A tryptophan sat in a loop of the target, offering its broad aromatic ring to a binding site otherwise rich in acidic side chains and short stretches of strand. The target was the plasmid partitioning protein ParA from the Pseudomonas syringae group, or possibly one domain of it, and the binder was a nanobody. Every structure and binding effect described here came from computation, not experiment.

Target sequence: MSLHLCRIVDGELWIKSQRVCMPYPVDTFLLSGGKVLIRLEPSAGKVFNRNIFAILMTGEVLWQIDESPHGTQADKPFISLCCDDNDQIVVGCWNGVTYAVDAENGEIRVIQFDK

Starting nanobody: EVQLVESGGGVVQPGGSLRLSCAASGFTFSDYAMYWYRQAAGIERELIASISPRGRTKYVDSVKGRFTISRDNSENTMYLQMNSLRAEDTGLYYCARWKSGSGSREKSPRGGYLYWGQGTLVTVSS

Here is the predicted structure of the unmutated complex.
């Protein structure tokens, strides 16, 4: 399937002609394994730490990322979303920890505690 | 190739102000969140501020209310205005971008998941 069918317009995710509604603007997306992974930017002053979702091409949510169990800050959203050289999904967290993300269920595993 | 160049560091008295700049090239600057990190002697680099592509900001508590991150997308430049400087703010200040991209993949080379500048030194001393 063509992956050109996904785009972000004014913080809204579009898959083909369908707008996918999210509670906050979509800041970043990544295509992996036939899924659309997105990172949301929560509003200022709002705590929304589980800000990454996997979306099926139908627009259905497959999973929402696990919250980081590390650090003492309550407001610790994920601040990056990328894919490494081994096609591993990688997220950085405000708490300074970097995680690998399980593409099937959104579970996280530490891969780097600091930079 | 992604390049980040910090400038504006210097020596300043406690209570003083400095403005740091980060000139970016080699990517579409307006598409990426940008970050300031700092590193004091004997301590690991720490994230202190971020700014989203749309200009939303976040700060660690130790700088909140004293530091202001901003960006000028037309000049491909990020700034850090530092006011009410303290001795503990002394360190090497880095701008950074995470390796990611809307609708594209960037490979993570050996040695990390961020692009870094070379840093600019801030010394707060009486």
């Amino acid at each position: 399937m063509s992956l050109h069918l996904c785009r972000i317009v004014d913080g809204e995710l579009w898959i083909k002609s369908q707008r996918v509604c999210m509670p906050y603007p979509v800041d970043t997306f990544l295509l992996s394994g036939g899924k659309v992974l997105i990172r949301l930017e929560p509003s200022a002053g709002k705590v929304f730490n589980r800000n990454i979702f996997a979306i099926l091409m139908t627009g259905e949510v497959l999973w929402q990322i696990d919250e980081s169990p590390h650090g003492t800050q309550a407001d610790k959203p994920f601040i990056s979303l990328c894919c490494d050289d081994n096609d591993q999904i990688v997220v950085g967290c405000w708490n300074g920890v970097t995680y690998a993300v399980d593409a099937e269920n959104g579970e996280i595993r530490v891969i780097q505690f600091d930079k | 190739e992604v390049q980040l160049v910090e400038s504006g560091g210097g020596v300043v008295q406690p209570g003083g102000s400095l403005r740091l700049s980060c000139a970016a090239s080699g990517f579409t600057f307006s598409d990426y969140a940008m970050y300031w990190y700092r590193q004091a002697a004997g301590i690991e680099r720490e994230l202190i501020a971020s700014i989203s592509p749309r200009g939303r900001t976040k700060y660690v508590d130790s700088v909140k209310g004293r530091f202001t991150i901003s960006r000028d997308n037309s000049e491909n430049t990020m700034y850090l205005q530092m006011n009410s400087l303290r001795a503990e703010d002394t360190g090497l200040y880095y701008c950074a971008r995470w390796k990611s991209g809307s609708g594209s993949r960037e490979k993570s080379p050996r040695g990390g998941y961020l692009y870094w500048g070379q840093g600019t030194l801030v010394t707060v001393s009486s």

In the starting model, the binder's CDR2 faced target residues D27, E41 and D75, while its framework residues L47 and V60 rested against the tryptophan, W94. CDR1 met the target's I79, and CDR3 spread over the neighboring strands. This design was the first lead, and each step tested a substitution against the current lead, the best design up to that point.

As long as K58L was included, the binder was predicted to underperform the current lead. In CDR2, K58 had formed a salt bridge with the target's D75 while lying against P77 and W94. Leucine kept the nonpolar contacts but could not pair with the aspartate, which suggests that the charged tip mattered. The lysine stayed.

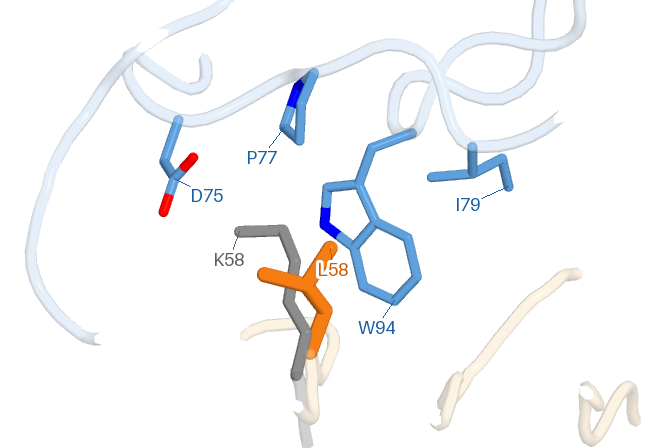
K58L, with the old side chain in gray, the new one in orange, and target residues D75, P77, I79 and W94 in blue. In every panel, a dashed line is a polar contact in that particular model; some don't hold up in repeat predictions, and the text doesn't count them.

Predicted binding with Y113Q worsened sharply. The CDR3 tyrosine had nestled against the target's D84, V90, T98 and I111, a partly nonpolar patch suited to a broad ring. Glutamine is smaller and more polar, and probably covered it poorly, although the variant could not be placed reliably enough to tell. It was dropped.

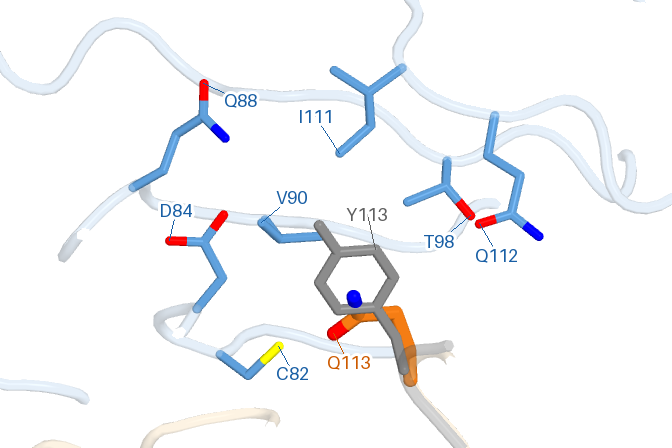
Y113Q, shown with target residues D84, V90, T98 and I111.

G103F was flagged as a possible no-op for predicted affinity. This CDR3 glycine had made a backbone hydrogen bond to the target's F29. With phenylalanine the pose shifted: the residue lay against target C82, C83 and D84, and its backbone bonded to those of C83 and D85. Binder G101 also gained a backbone bond to C83, while binder S100 lost its contact with C82. Gains and losses seemed to cancel, and the glycine was kept.

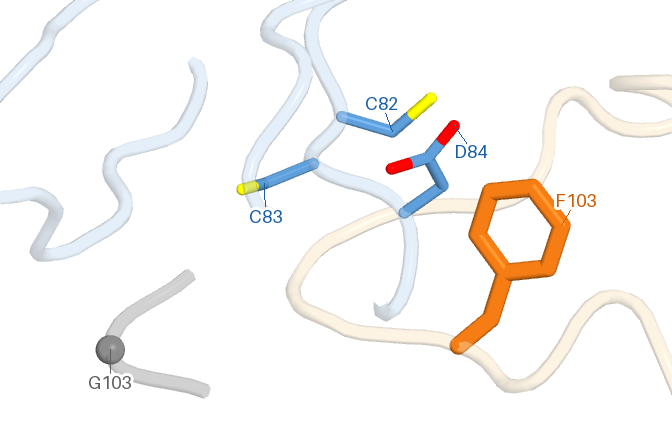
G103F near target residues C82, C83 and D84, with the old binder laid onto the new pose.

Following Y113M, the target was expected to be bound worse than by the current lead. Methionine is hydrophobic and might suit the target's V90 and I111, but it is flexible and lacks tyrosine's flat ring and hydroxyl. No dependable pose emerged, so it was only an inference that this patch needed more than a greasy side chain. Tyrosine remained.

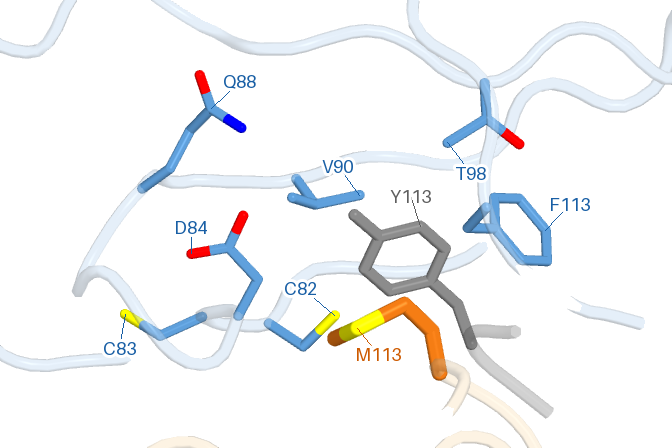
Y113M among target residues C82, D84, V90 and T98.

Computed binding strength for the S52Y variant seemed far lower than for the current lead. The small CDR2 serine had hydrogen-bonded to the target's E41. Tyrosine also carries a hydroxyl, but holds it much farther out on a bulky ring. Crowding was a plausible cause, though the modelled arrangement was too uncertain to confirm it. The substitution was set aside.

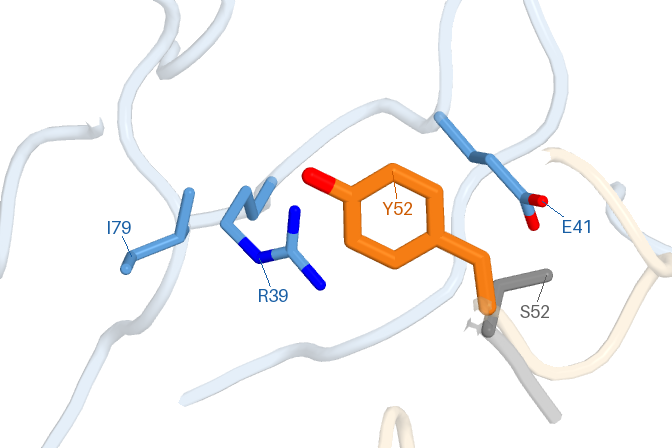
S52Y beside target residues R39, E41 and I79.

With R56G included, the binder was predicted to outbind the current lead. The CDR2 arginine had leaned on the target's E41 and hydrogen-bonded to the backbone of P42, whereas glycine only grazed E41. Other contacts faded too: binder P53 with target D27, binder S100 with target C82, and binder G103 with target F29. These losses did not explain the improvement. Glycine may have let the loop relax, and R56G became part of the current lead.

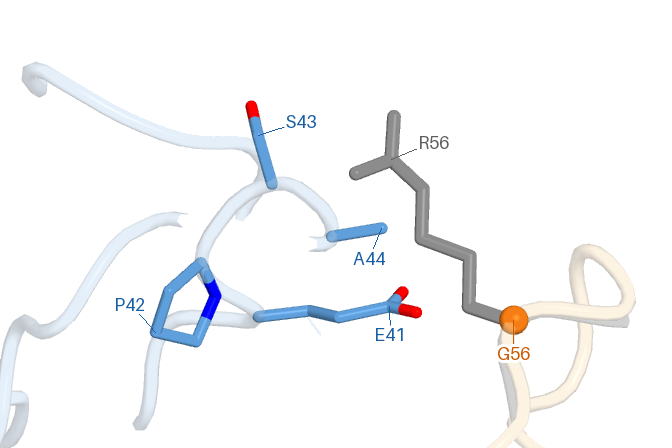
R56G alongside target residues E41, P42, S43 and A44.

Modelled binding with Y35P worsened. The binder's Y35 had pressed against the target's I79 and donated a hydrogen bond to its backbone, while proline made no lasting contact. Proline has neither the reach nor the hydroxyl to engage that strand, and it may also have strained the binder's own backbone. It was not carried forward.

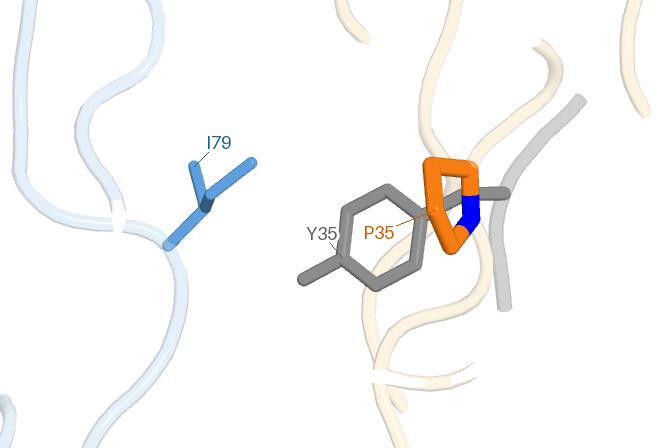
Y35P, shown with target residue I79.

P53K was flagged for a possible gain in predicted affinity. In the current lead, this CDR2 proline only brushed the target's D27. Lysine settled against D27 and hydrogen-bonded to its backbone. A positive side chain suits such an acidic neighborhood, though no salt bridge appeared, so the benefit probably came from added reach and hydrogen bonding. P53K joined R56G in the current lead.

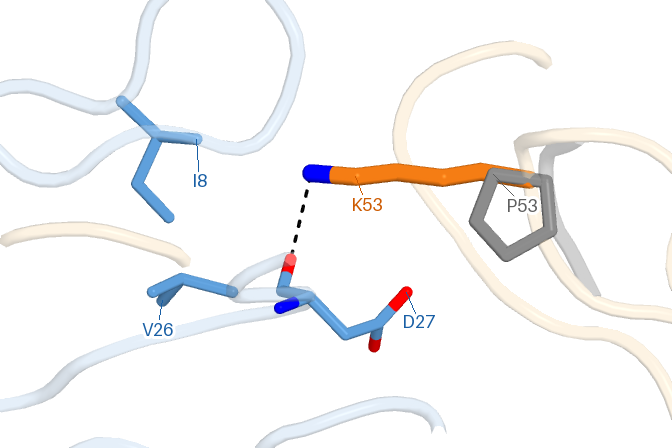
P53K near target residues I8, V26 and D27.

Following S50A, the target was expected to be bound about as well as by the current lead. The CDR2 serine had scarcely reached the target's W94, and alanine made fuller contact with it. A methyl group is a reasonable neighbor for an indole ring, but the difference was apparently too small to matter. Serine was retained.

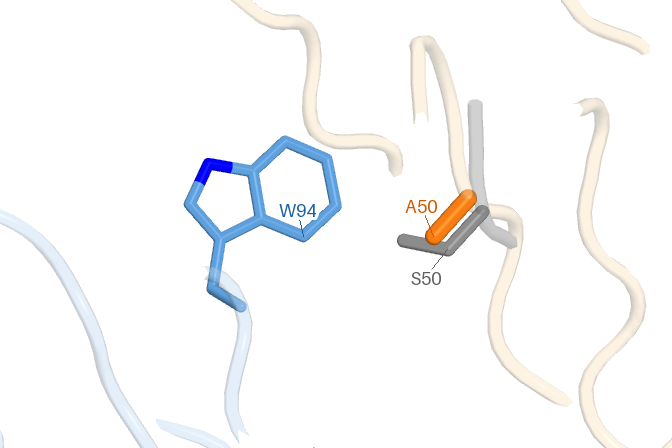
S50A next to target residue W94.

Predicted binding strength for the S100I variant seemed lower than for the current lead. Serine and isoleucine both made only glancing contact from CDR3 with the target's T28, L81 and C82, so the contacts offered no explanation. The extra hydrophobic bulk brought no new packing, and the lead kept its serine.

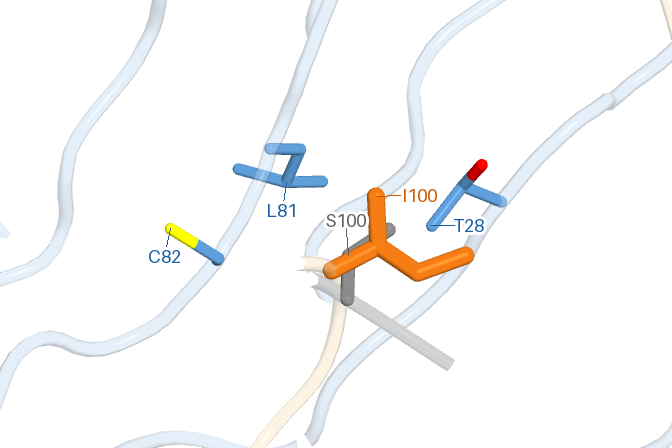
S100I with target residues T28, L81 and C82.

As long as it carried K58W, the binder was predicted to fall far short of the current lead. Tryptophan could not reproduce lysine's salt bridge to the target's D75, and its large ring may have fitted badly where a slender chain had lain against P77 and W94. That would account for a larger loss than with leucine, but the variant had no trustworthy pose to check it against. K58 stayed.

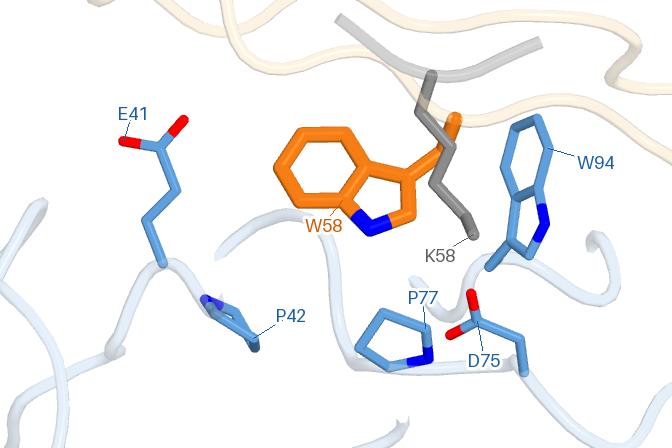
K58W amid target residues E41, D75, P77 and W94.

Computed binding with Y113R worsened greatly. In the current lead, tyrosine hydrogen-bonded to the target's D84 and lay against D84, V90, T98 and I111. Arginine formed salt bridges with target D84 and D114 and still touched V90, but let go of T98 and I111. Elsewhere, binder R54 gained contact with target P25. The new charge pairs apparently could not replace the ring's fit, a reading consistent with glutamine and methionine. The substitution was discarded.

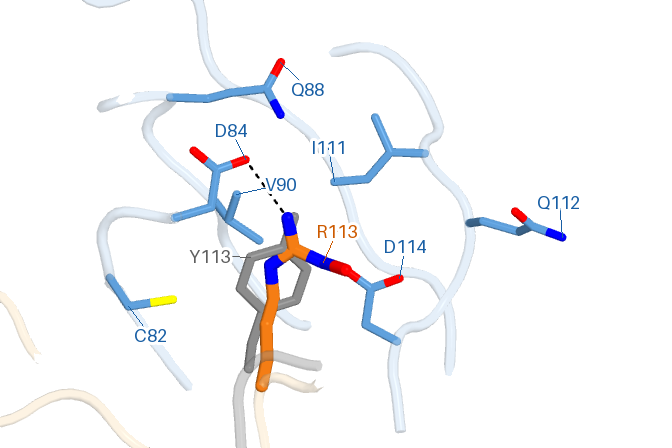
Y113R with target residues D84, V90, I111 and D114.

R54K was flagged for a possible loss of predicted affinity. The CDR2 arginine had held a salt bridge with the target's E41. Lysine had the same charge but found no stable partner, and the hydrogen bond from binder S52 to E41 disappeared as well. Arginine's longer reach and forked guanidinium group probably helped organize this corner, and it was kept.

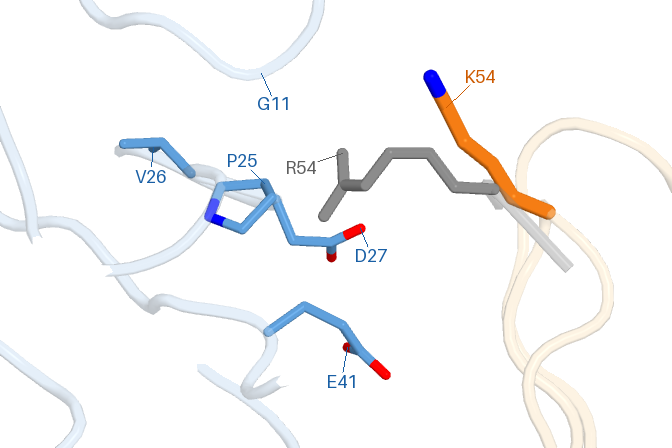
R54K near target residues P25, D27 and E41.

Following S108V, the target was expected to be bound better than by the current lead. In that lead, the CDR3 serine had no persistent contact. With valine the pose shifted, the residue rested on the target's C82, and its backbone hydrogen-bonded to those of C83 and D85. Binder S102 gained contact with target T28 and a hydrogen bond to the F29 backbone, and binder R105 reached target L3. Valine favors extended backbones, which may have helped the loop pair with the target's strand. S108V entered the current lead.

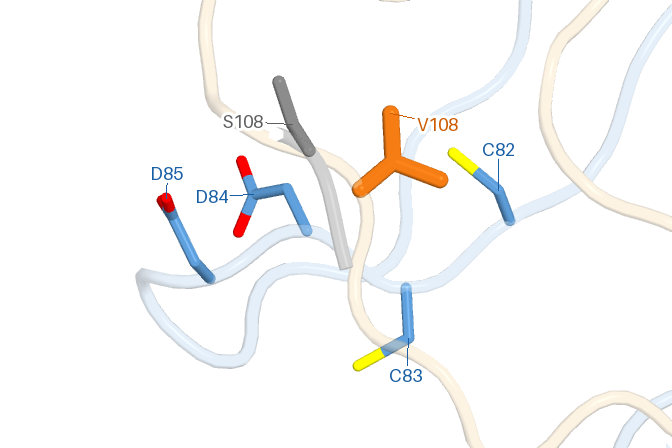
S108V beside target residues C82, C83, D84 and D85.

Modelled binding strength for the R105V variant seemed level with the current lead. The CDR3 arginine had rested against L3 in a target helix, and the shorter valine only skimmed it. Neither that contact nor the charge appeared to contribute much. With nothing gained, R105 remained.

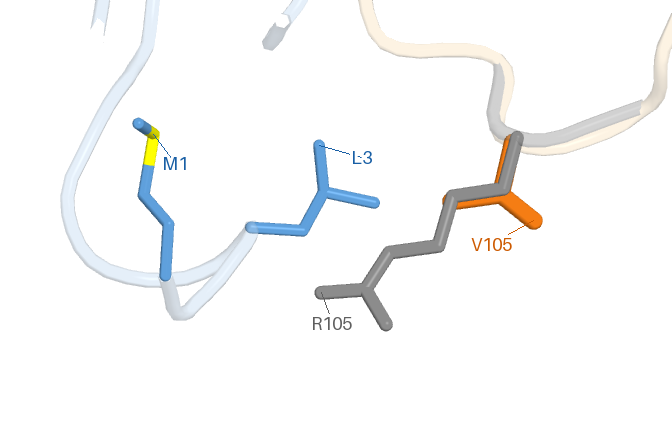
R105V with target residues M1 and L3.

With R110D included, the binder was predicted to underperform the current lead. In CDR3, R110 had lain against the target's D84 and N86 and used its backbone to hydrogen-bond to D85. Aspartate instead put a negative charge close to D85, making repulsion a likely cause. Binder S102 also lost its hold on target T28 and F29, and binder R105 left target L3. The arginine stayed.

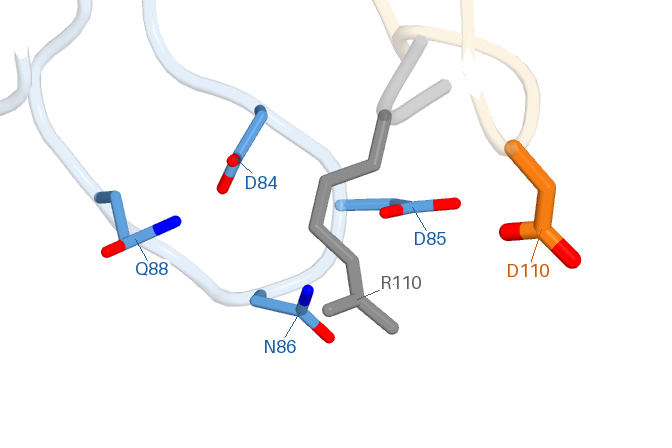
R110D near target residues D84, D85, N86 and Q88.

The best design of the series was R56G + P53K + S108V. It was predicted to bind far better than the start, and its interface was modelled with confidence.

Final nanobody: EVQLVESGGGVVQPGGSLRLSCAASGFTFSDYAMYWYRQAAGIERELIASISKRGGTKYVDSVKGRFTISRDNSENTMYLQMNSLRAEDTGLYYCARWKSGSGSREKVPRGGYLYWGQGTLVTVSS

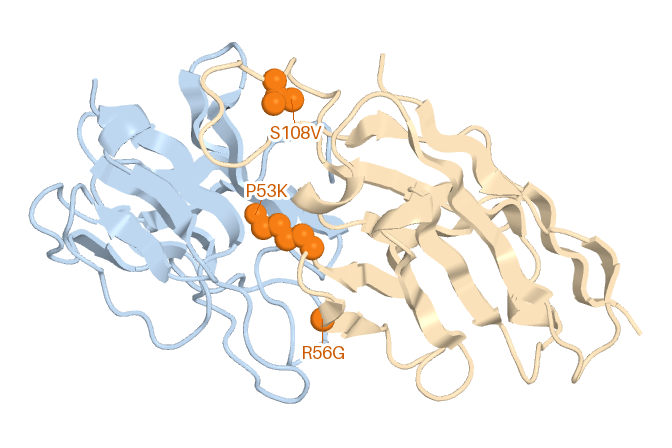
The whole final complex, with the target in pale blue, the binder in pale orange, and the R56G, P53K and S108V positions as orange spheres.

Taken together, the predictions favored a binder that matched this acidic site in shape as well as charge. In CDR2, that meant lysine at 58 to pair with the target's D75 while lying on P77 and W94, and arginine at 54 with a small serine at 52 to hold the target's E41. Lysine at 53 reached the target's D27, and glycine did better than arginine at 56 for reasons the contacts left open.

Along the target's strands, the predictions favored tyrosine at binder position 35, against I79, and especially at 113, against D84, V90 and T98. They also favored valine at binder position 108, where the backbones paired, and arginine over aspartate at 110. The binder's L47, V60 and W98 provided nonpolar contact in both the first and final models, but were never varied. The substitutions tried at binder positions 50, 103 and 105 made little difference.

The changes to avoid, by these predictions, were large rings at binder positions 52 and 58, loss of the charge at 58, proline at 35, isoleucine at 100, and an acid beside the target's D85. Positive charge alone was not enough either: lysine did not stand in for the binder's R54, and new salt bridges did not make up for losing its Y113.